Interface mutations in an antibody Fv designed against a KTSC domain-containing protein

The target was a KTSC domain-containing protein from an unclassified Mesorhizobium.

Target sequence: MPSTLIRRTEYDPDKRILSVWLVTSGKRYEFEDVPPETFAAFRSAFAKGRYFNSHIRNQFRYRRSDS

Starting Fv sequence: VH: EVQLVQSGAEVKKPGESLKISCKGSGYSFTSYWIGWVRQMPGKGLEWMGIIYPGNSNTRYSPSFQGQVTISADKSISTAYLQWSSLKASDTAMYYCARIKTIFLKYEFYDYWGQGTLVTVSS VL: QSVLTQPPSVSGAPGQRVTISCTGSSSNIGPDQHVHWYQQLPGTAPKLLIYGDDKRASGVPDRFSGSKSGTSASLAITGLQSEDEADYYCQSYDVSLRADVFGGGTKLTVL

Predicted complex (target, then binder):
Amino acid sequence: MPSTLIRRTEYDPDKRILSVWLVTSGKRYEFEDVPPETFAAFRSAFAKGRYFNSHIRNQFRYRRSDS
Amino acid sequence: EVQLVQSGAEVKKPGESLKISCKGSGYSFTSYWIGWVRQMPGKGLEWMGIIYPGNSNTRYSPSFQGQVTISADKSISTAYLQWSSLKASDTAMYYCARIKTIFLKYEFYDYWGQGTLVTVSS
Amino acid sequence: QSVLTQPPSVSGAPGQRVTISCTGSSSNIGPDQHVHWYQQLPGTAPKLLIYGDDKRASGVPDRFSGSKSGTSASLAITGLQSEDEADYYCQSYDVSLRADVFGGGTKLTVL
């Protein structure tokens, strides 16, 4: 089921950066030090917005990108 | 009320190990980052690193990576800062502090422990 | 060497206004990188004073205010009182270092 919170995701396994584009802000957020197994679980989650709020949100430092 | 209570002052010799503690109460311990900050005598605040007790996610300042270990025991709402072999240059005040996150905006240190003075001398 | 630069000291007379600067770079101060301020009274732990550039923490009087412009931030204190004598630190997140960074601190003396 598509998430109403998350518009798009990308993951860089070498840098361990999870990029998330949020519907509410329209902005990209780069979450740092995200293990590959966490991304795999996130990608496979039925409710990606629920997984994000439970396992990503506030649990990794991040930067905002306006580019 | 949110409180962070740190373990008492320590007087140690170079080469000894040490583990100091920071016990959180009055909030959901596993839902907030805890940071450690060093203040050498007469000097400013230095960021050492952080831990998210809910999943043990930990990040160190490049200056402290490999020098200390940050850990937490969520069953007793306690974060730790640990040295395997103290040096005289580790003499300082050490603070723990809770990180408040305003989602998608910023993060800041909203509550601080009282500090633990560590003195390392021959 | 602090990533965020503050003057080592500032002073003012009771009732006057002082400002404390915090100078950084685009990796730690800017539109997406916010500045927070902490007060450390002598012999005590730091206490949150200002967060998110310009928002006062609970219980902080409105004579304390913060601002940000470009890659610099400023703490202003009006109506100086003797109890304002303290060290003041700015702090932000540096995206290049992936680390929180503190300014070197500013000692405020009330004359």

All structures and binding outcomes described here were predicted by computation rather than measured.

The first candidate combined heavy Asn57Leu with light Arg98Leu (each chain numbered sequentially), and computed binding went down relative to the starting template. Heavy Asn57 had hydrogen-bonded to the backbone of target Gln59 and rested against Phe60, while light Arg98 lay against target Ile17 and Glu32. Leucine cannot form that hydrogen bond, but the candidate had no reliable binding geometry, and neither mutation could be blamed alone.

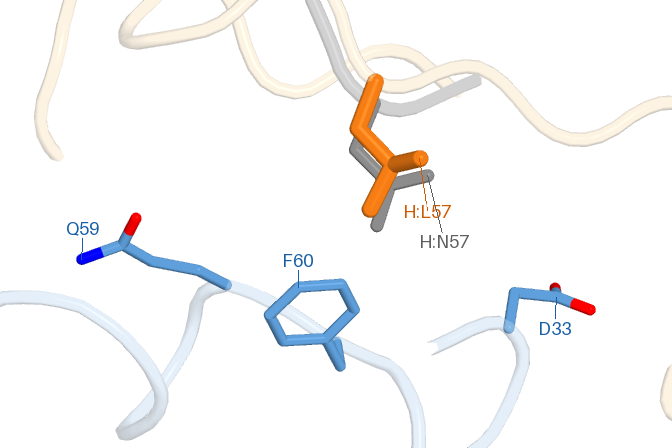
Heavy Asn57Leu overlaid on the template's pose, with the old side chain in gray, the new one in orange and target Asp33, Gln59 and Phe60 in blue. Here and below, any dashes link polar atoms that lie close in one sampled model; the discussion ignores those that don't recur across predictions.

Light Val95Leu was disfavored by the calculation. The valine, in CDR-L3, had packed against Arg63 on a target strand. Leucine is also hydrophobic but reaches further, so the site may have lacked room for it, although the complex was too uncertain to show this.

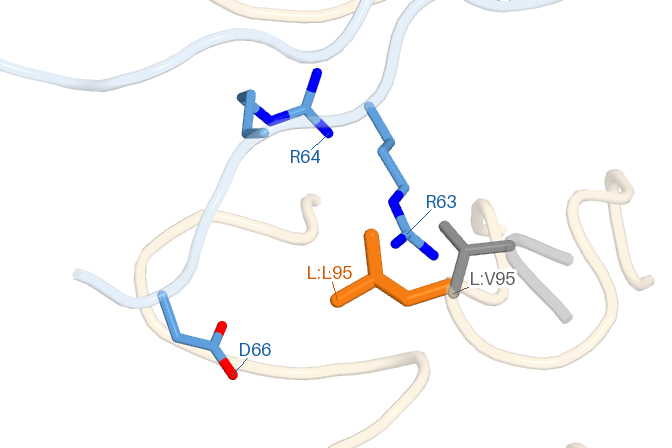
Light Val95Leu with target Arg63, Arg64 and Asp66.

With heavy Arg59Ser, computed binding fell. This CDR-H2 arginine had formed salt bridges with two adjacent target acids, Glu32 and Asp33. No dependable pose emerged for the serine candidate, but a short, neutral side chain would be expected to forfeit both pairings.

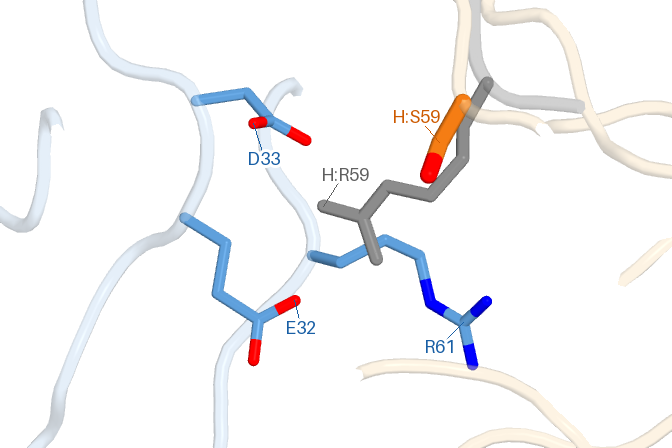
Heavy Arg59Ser with target Glu32, Asp33 and Arg61.

Heavy Ile50Leu/Asn55Glu was disfavored, leaving the starting design as the template. Within CDR-H2, Ile50 had lain against target Arg61, whereas Asn55 only grazed target Gln59 and Phe60. One mutation moved a side-chain branch and the other added a negative charge. The Fv could not be placed with confidence, and their effects remained unresolved.

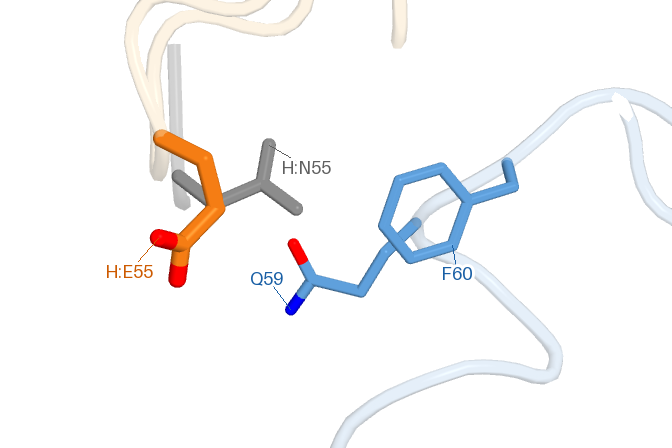
Heavy Asn55Glu with target Gln59 and Phe60.

Heavy Phe103Gly raised computed binding and was carried forward in the template. The CDR-H3 phenylalanine had packed against target Phe52, in a helix, and Arg57, whereas glycine only brushed target Arg57 and Asn58. The neighboring heavy Leu104, however, gained contacts with target Phe31, Phe52 and Arg57. Removing the ring may have provided the space or backbone freedom for that leucine to settle against this largely aromatic patch.

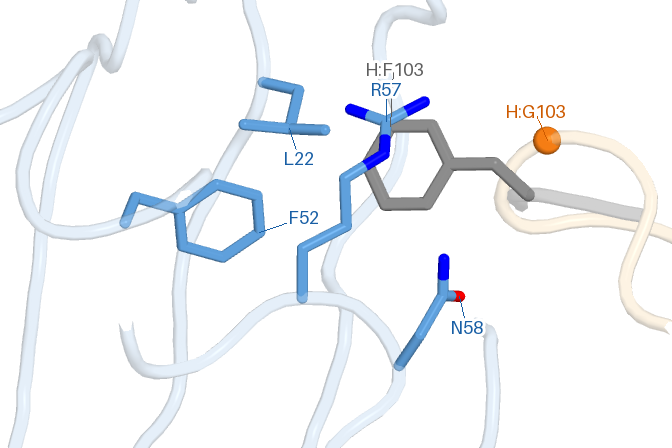
Heavy Phe103Gly with target Leu22, Phe52, Arg57 and Asn58.

At the same position, heavy Gly103Pro was strongly disfavored. Glycine had little direct contact to lose, yet the proline candidate yielded no credible complex. Because proline restricts the backbone and lacks an amide hydrogen, the result suggested that loop conformation mattered more here than side-chain contact.

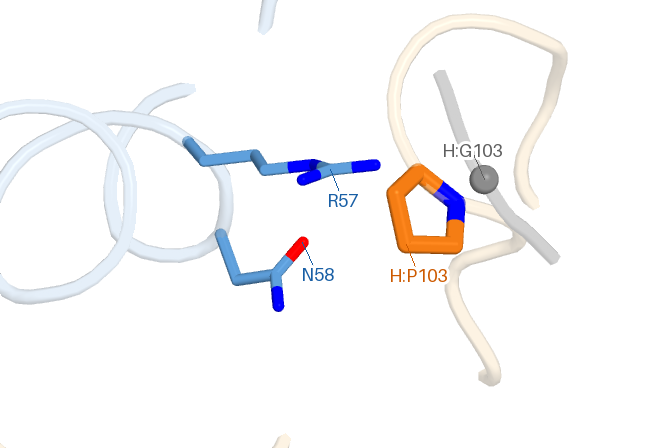
Heavy Gly103Pro with target Arg57 and Asn58.

The next candidate carried light Tyr93Gln, and computed binding went down. The CDR-L3 tyrosine had hydrogen-bonded to target Glu32 while packing against Arg61. Glutamine replaced both interactions with a hydrogen bond to target Arg61, and light His34 lost its hydrogen bond to target Arg64. A flexible amide apparently could not stand in for a ring that offered both a broad surface and a polar tip.

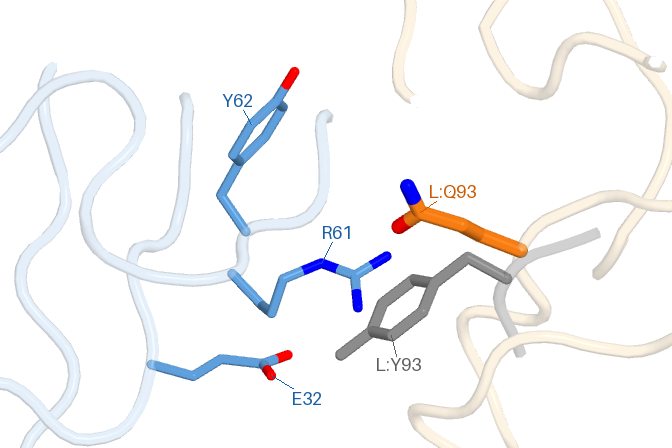
Light Tyr93Gln with target Glu32, Arg61 and Tyr62.

Heavy Glu107Asp lowered computed binding. From CDR-H3, the glutamate had formed a salt bridge with target Arg61 and leaned on Tyr62, whereas aspartate made only a hydrogen bond to that tyrosine. The charge was unchanged, but a side chain shorter by one methylene group probably could not deliver it to the arginine.

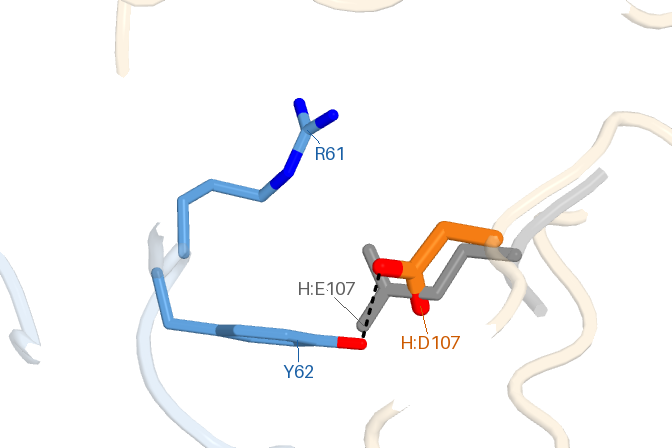
Heavy Glu107Asp with target Arg61 and Tyr62.

For light Arg98Tyr, computed binding dropped sharply. In the template, this CDR-L3 arginine lay against target Glu32. The tyrosine candidate had no trustworthy pose, but a rigid, neutral ring plausibly suited this acidic surface less well than a flexible cation. The earlier candidate with leucine here was consistent with that reading, though it carried a second mutation.

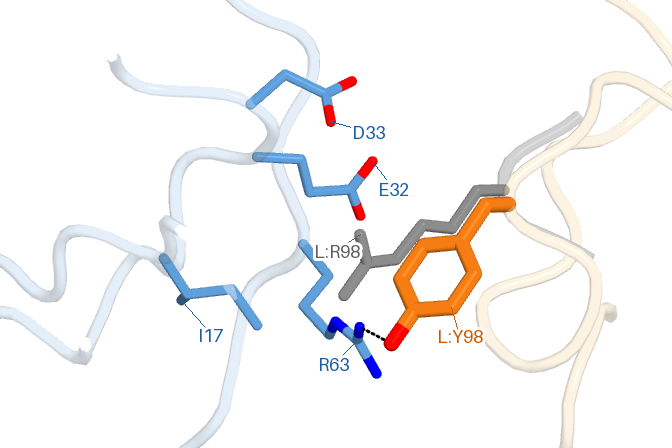
Light Arg98Tyr with target Ile17, Glu32, Asp33 and Arg63.

Heavy Ile99Leu was strongly favored by the calculation, and this candidate became the template. Both isomers, at the base of CDR-H3, made only marginal contact with target Arg61, and heavy Ile50 ceased to pack against that arginine. The contacts therefore did not explain the gain. One possibility was that the altered branching supported the loop better from within the antibody.

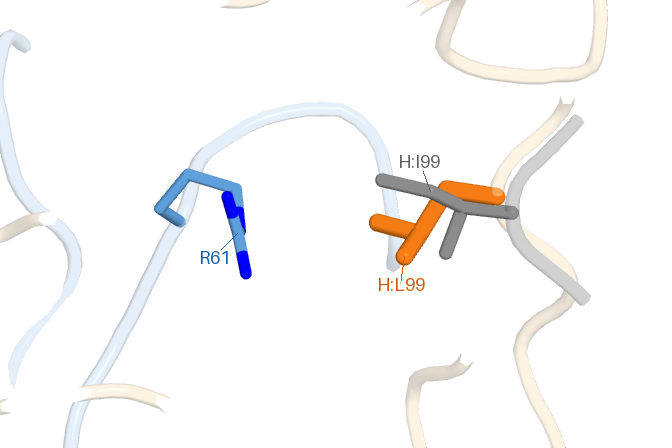
Heavy Ile99Leu with target Arg61.

Heavy Asn57Thr sent computed binding steeply down. The asparagine's hydrogen bond to the backbone of target Gln59 and its packing against Phe60 gave way to glancing contacts with target Asp33 and Phe60. Elsewhere, heavy Lys105 lost its packing against target Arg64, while heavy Leu99 gained packing against target Arg61. Although polar, threonine was probably too short to reach the target backbone.

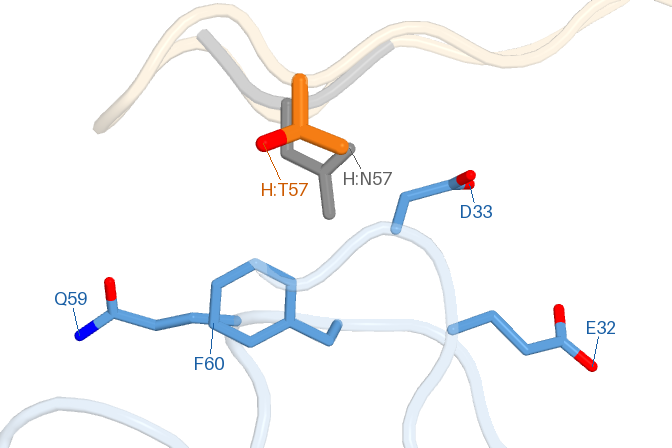
Heavy Asn57Thr with target Glu32, Asp33, Gln59 and Phe60.

With heavy Tyr52Phe/Thr101Asn, computed binding went up, and both mutations entered the template. Heavy Phe52 rested against target Gln59 as the tyrosine had. In CDR-H3, Asn101 kept the threonine's packing against target Asn58 but hydrogen-bonded to target Tyr62 instead of Asn58. Meanwhile, heavy Leu104 lost its contact with target Phe31, and heavy Lys105 its backbone hydrogen bond to target Tyr62. The new bond may have helped offset these losses, but neither mutation was tested alone.

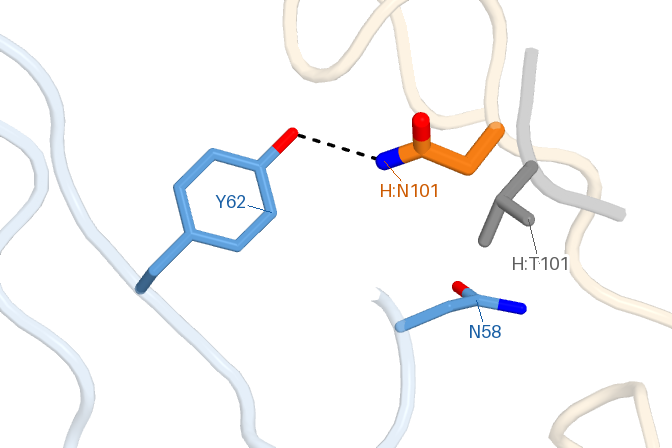
Heavy Thr101Asn with target Asn58 and Tyr62.

The double mutation heavy Asn55Val/Asn57Ile was disfavored by a wide margin. Heavy Asn55 had only skimmed target Gln59 and Phe60, but heavy Asn57 had still supplied the hydrogen bond to the Gln59 backbone, which an isoleucine side chain cannot make. Its loss would fit the leucine and threonine results, although no reliable complex was obtained and the valine may also have contributed.

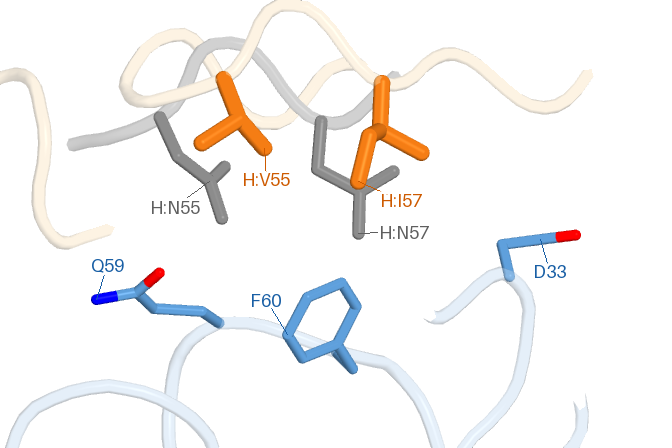
Heavy Asn55Val/Asn57Ile with target Asp33, Gln59 and Phe60.

Heavy Arg59His reduced computed binding. The salt bridges to target Glu32 and Asp33 disappeared, leaving only packing against Asp33. Histidine is shorter than arginine and mostly uncharged at neutral pH, so this result, like that for serine, pointed to a need for positive charge with a long reach.

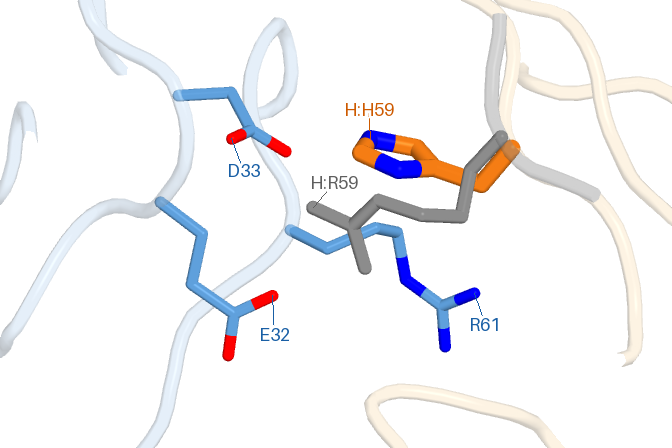
Heavy Arg59His with target Glu32, Asp33 and Arg61.

Heavy Ser31Tyr together with light Tyr93Phe was strongly disfavored. The CDR-H1 serine had made no consistent target contact, whereas light Tyr93 had hydrogen-bonded to target Glu32 and packed against Arg61. Phenylalanine lacks the hydroxyl for that bond, which the glutamine candidate had also lost. With the pose uncertain, however, added bulk at heavy position 31 could not be excluded as a cause.

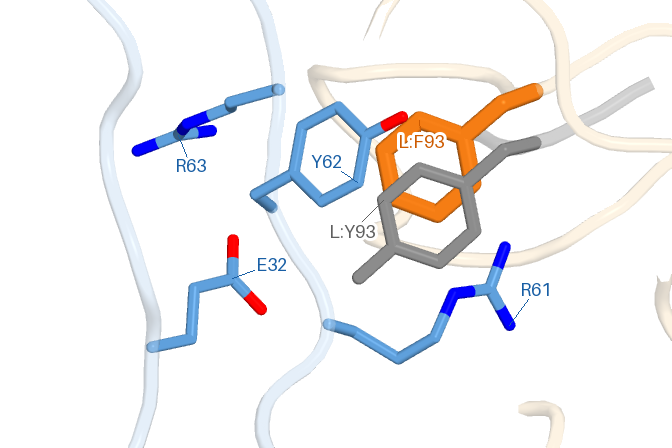
Light Tyr93Phe with target Glu32, Arg61, Tyr62 and Arg63.

The best design overall carried heavy Tyr52Phe/Ile99Leu/Thr101Asn/Phe103Gly and an unchanged light chain. The calculation favored it greatly over the start, and its interface was predicted with confidence.

Final Fv sequence: VH: EVQLVQSGAEVKKPGESLKISCKGSGYSFTSYWIGWVRQMPGKGLEWMGIIFPGNSNTRYSPSFQGQVTISADKSISTAYLQWSSLKASDTAMYYCARLKNIGLKYEFYDYWGQGTLVTVSS VL: QSVLTQPPSVSGAPGQRVTISCTGSSSNIGPDQHVHWYQQLPGTAPKLLIYGDDKRASGVPDRFSGSKSGTSASLAITGLQSEDEADYYCQSYDVSLRADVFGGGTKLTVL

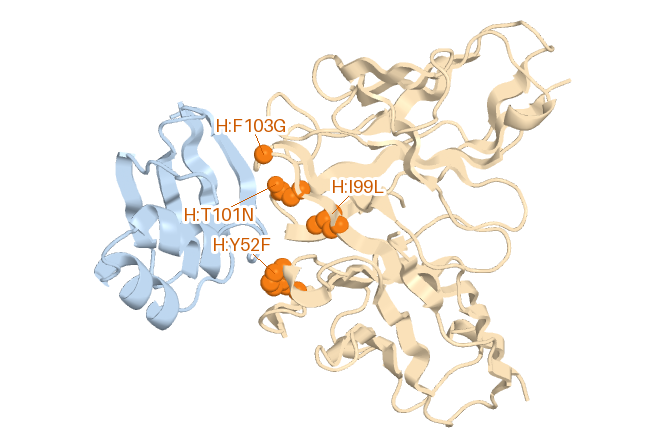
The final complex, with the target in pale blue, the binder in pale orange and side chains that differ from the start as orange spheres.

Taken together, the predictions favored a binder that surrounded target Arg61 with acids at heavy Glu107 and light Asp100 and with rings at heavy Trp33 and light Tyr93, whose hydroxyl also reached target Glu32. The target's acidic pair, Glu32 and Asp33, was best met by long cations at heavy Arg59 and light Arg98. Heavy Trp33 and Asn57 hydrogen-bonded to the target loop backbone at Asn58 and Gln59, respectively. Heavy Leu104 provided a hydrophobic side chain for target Tyr29, Phe52, Arg57 and Tyr62, the compact light Val95 met target Arg63, and light Asp32 paired with target Lys27 and Arg64. Of these positions, heavy 33 and 104 and light 32 and 100 were never varied, so their roles rested on modelled contacts alone.

In the heavy chain, the predictions also favored leucine at 99 and glycine at 103, despite their scant target contact, along with Phe52 and Asn101 as a pair. They argued against proline at heavy 103, a shorter acid at heavy 107, loss of the amide at heavy 57, neutral replacements for heavy Arg59 or light Arg98, a longer side chain at light 95, and replacement of light Tyr93.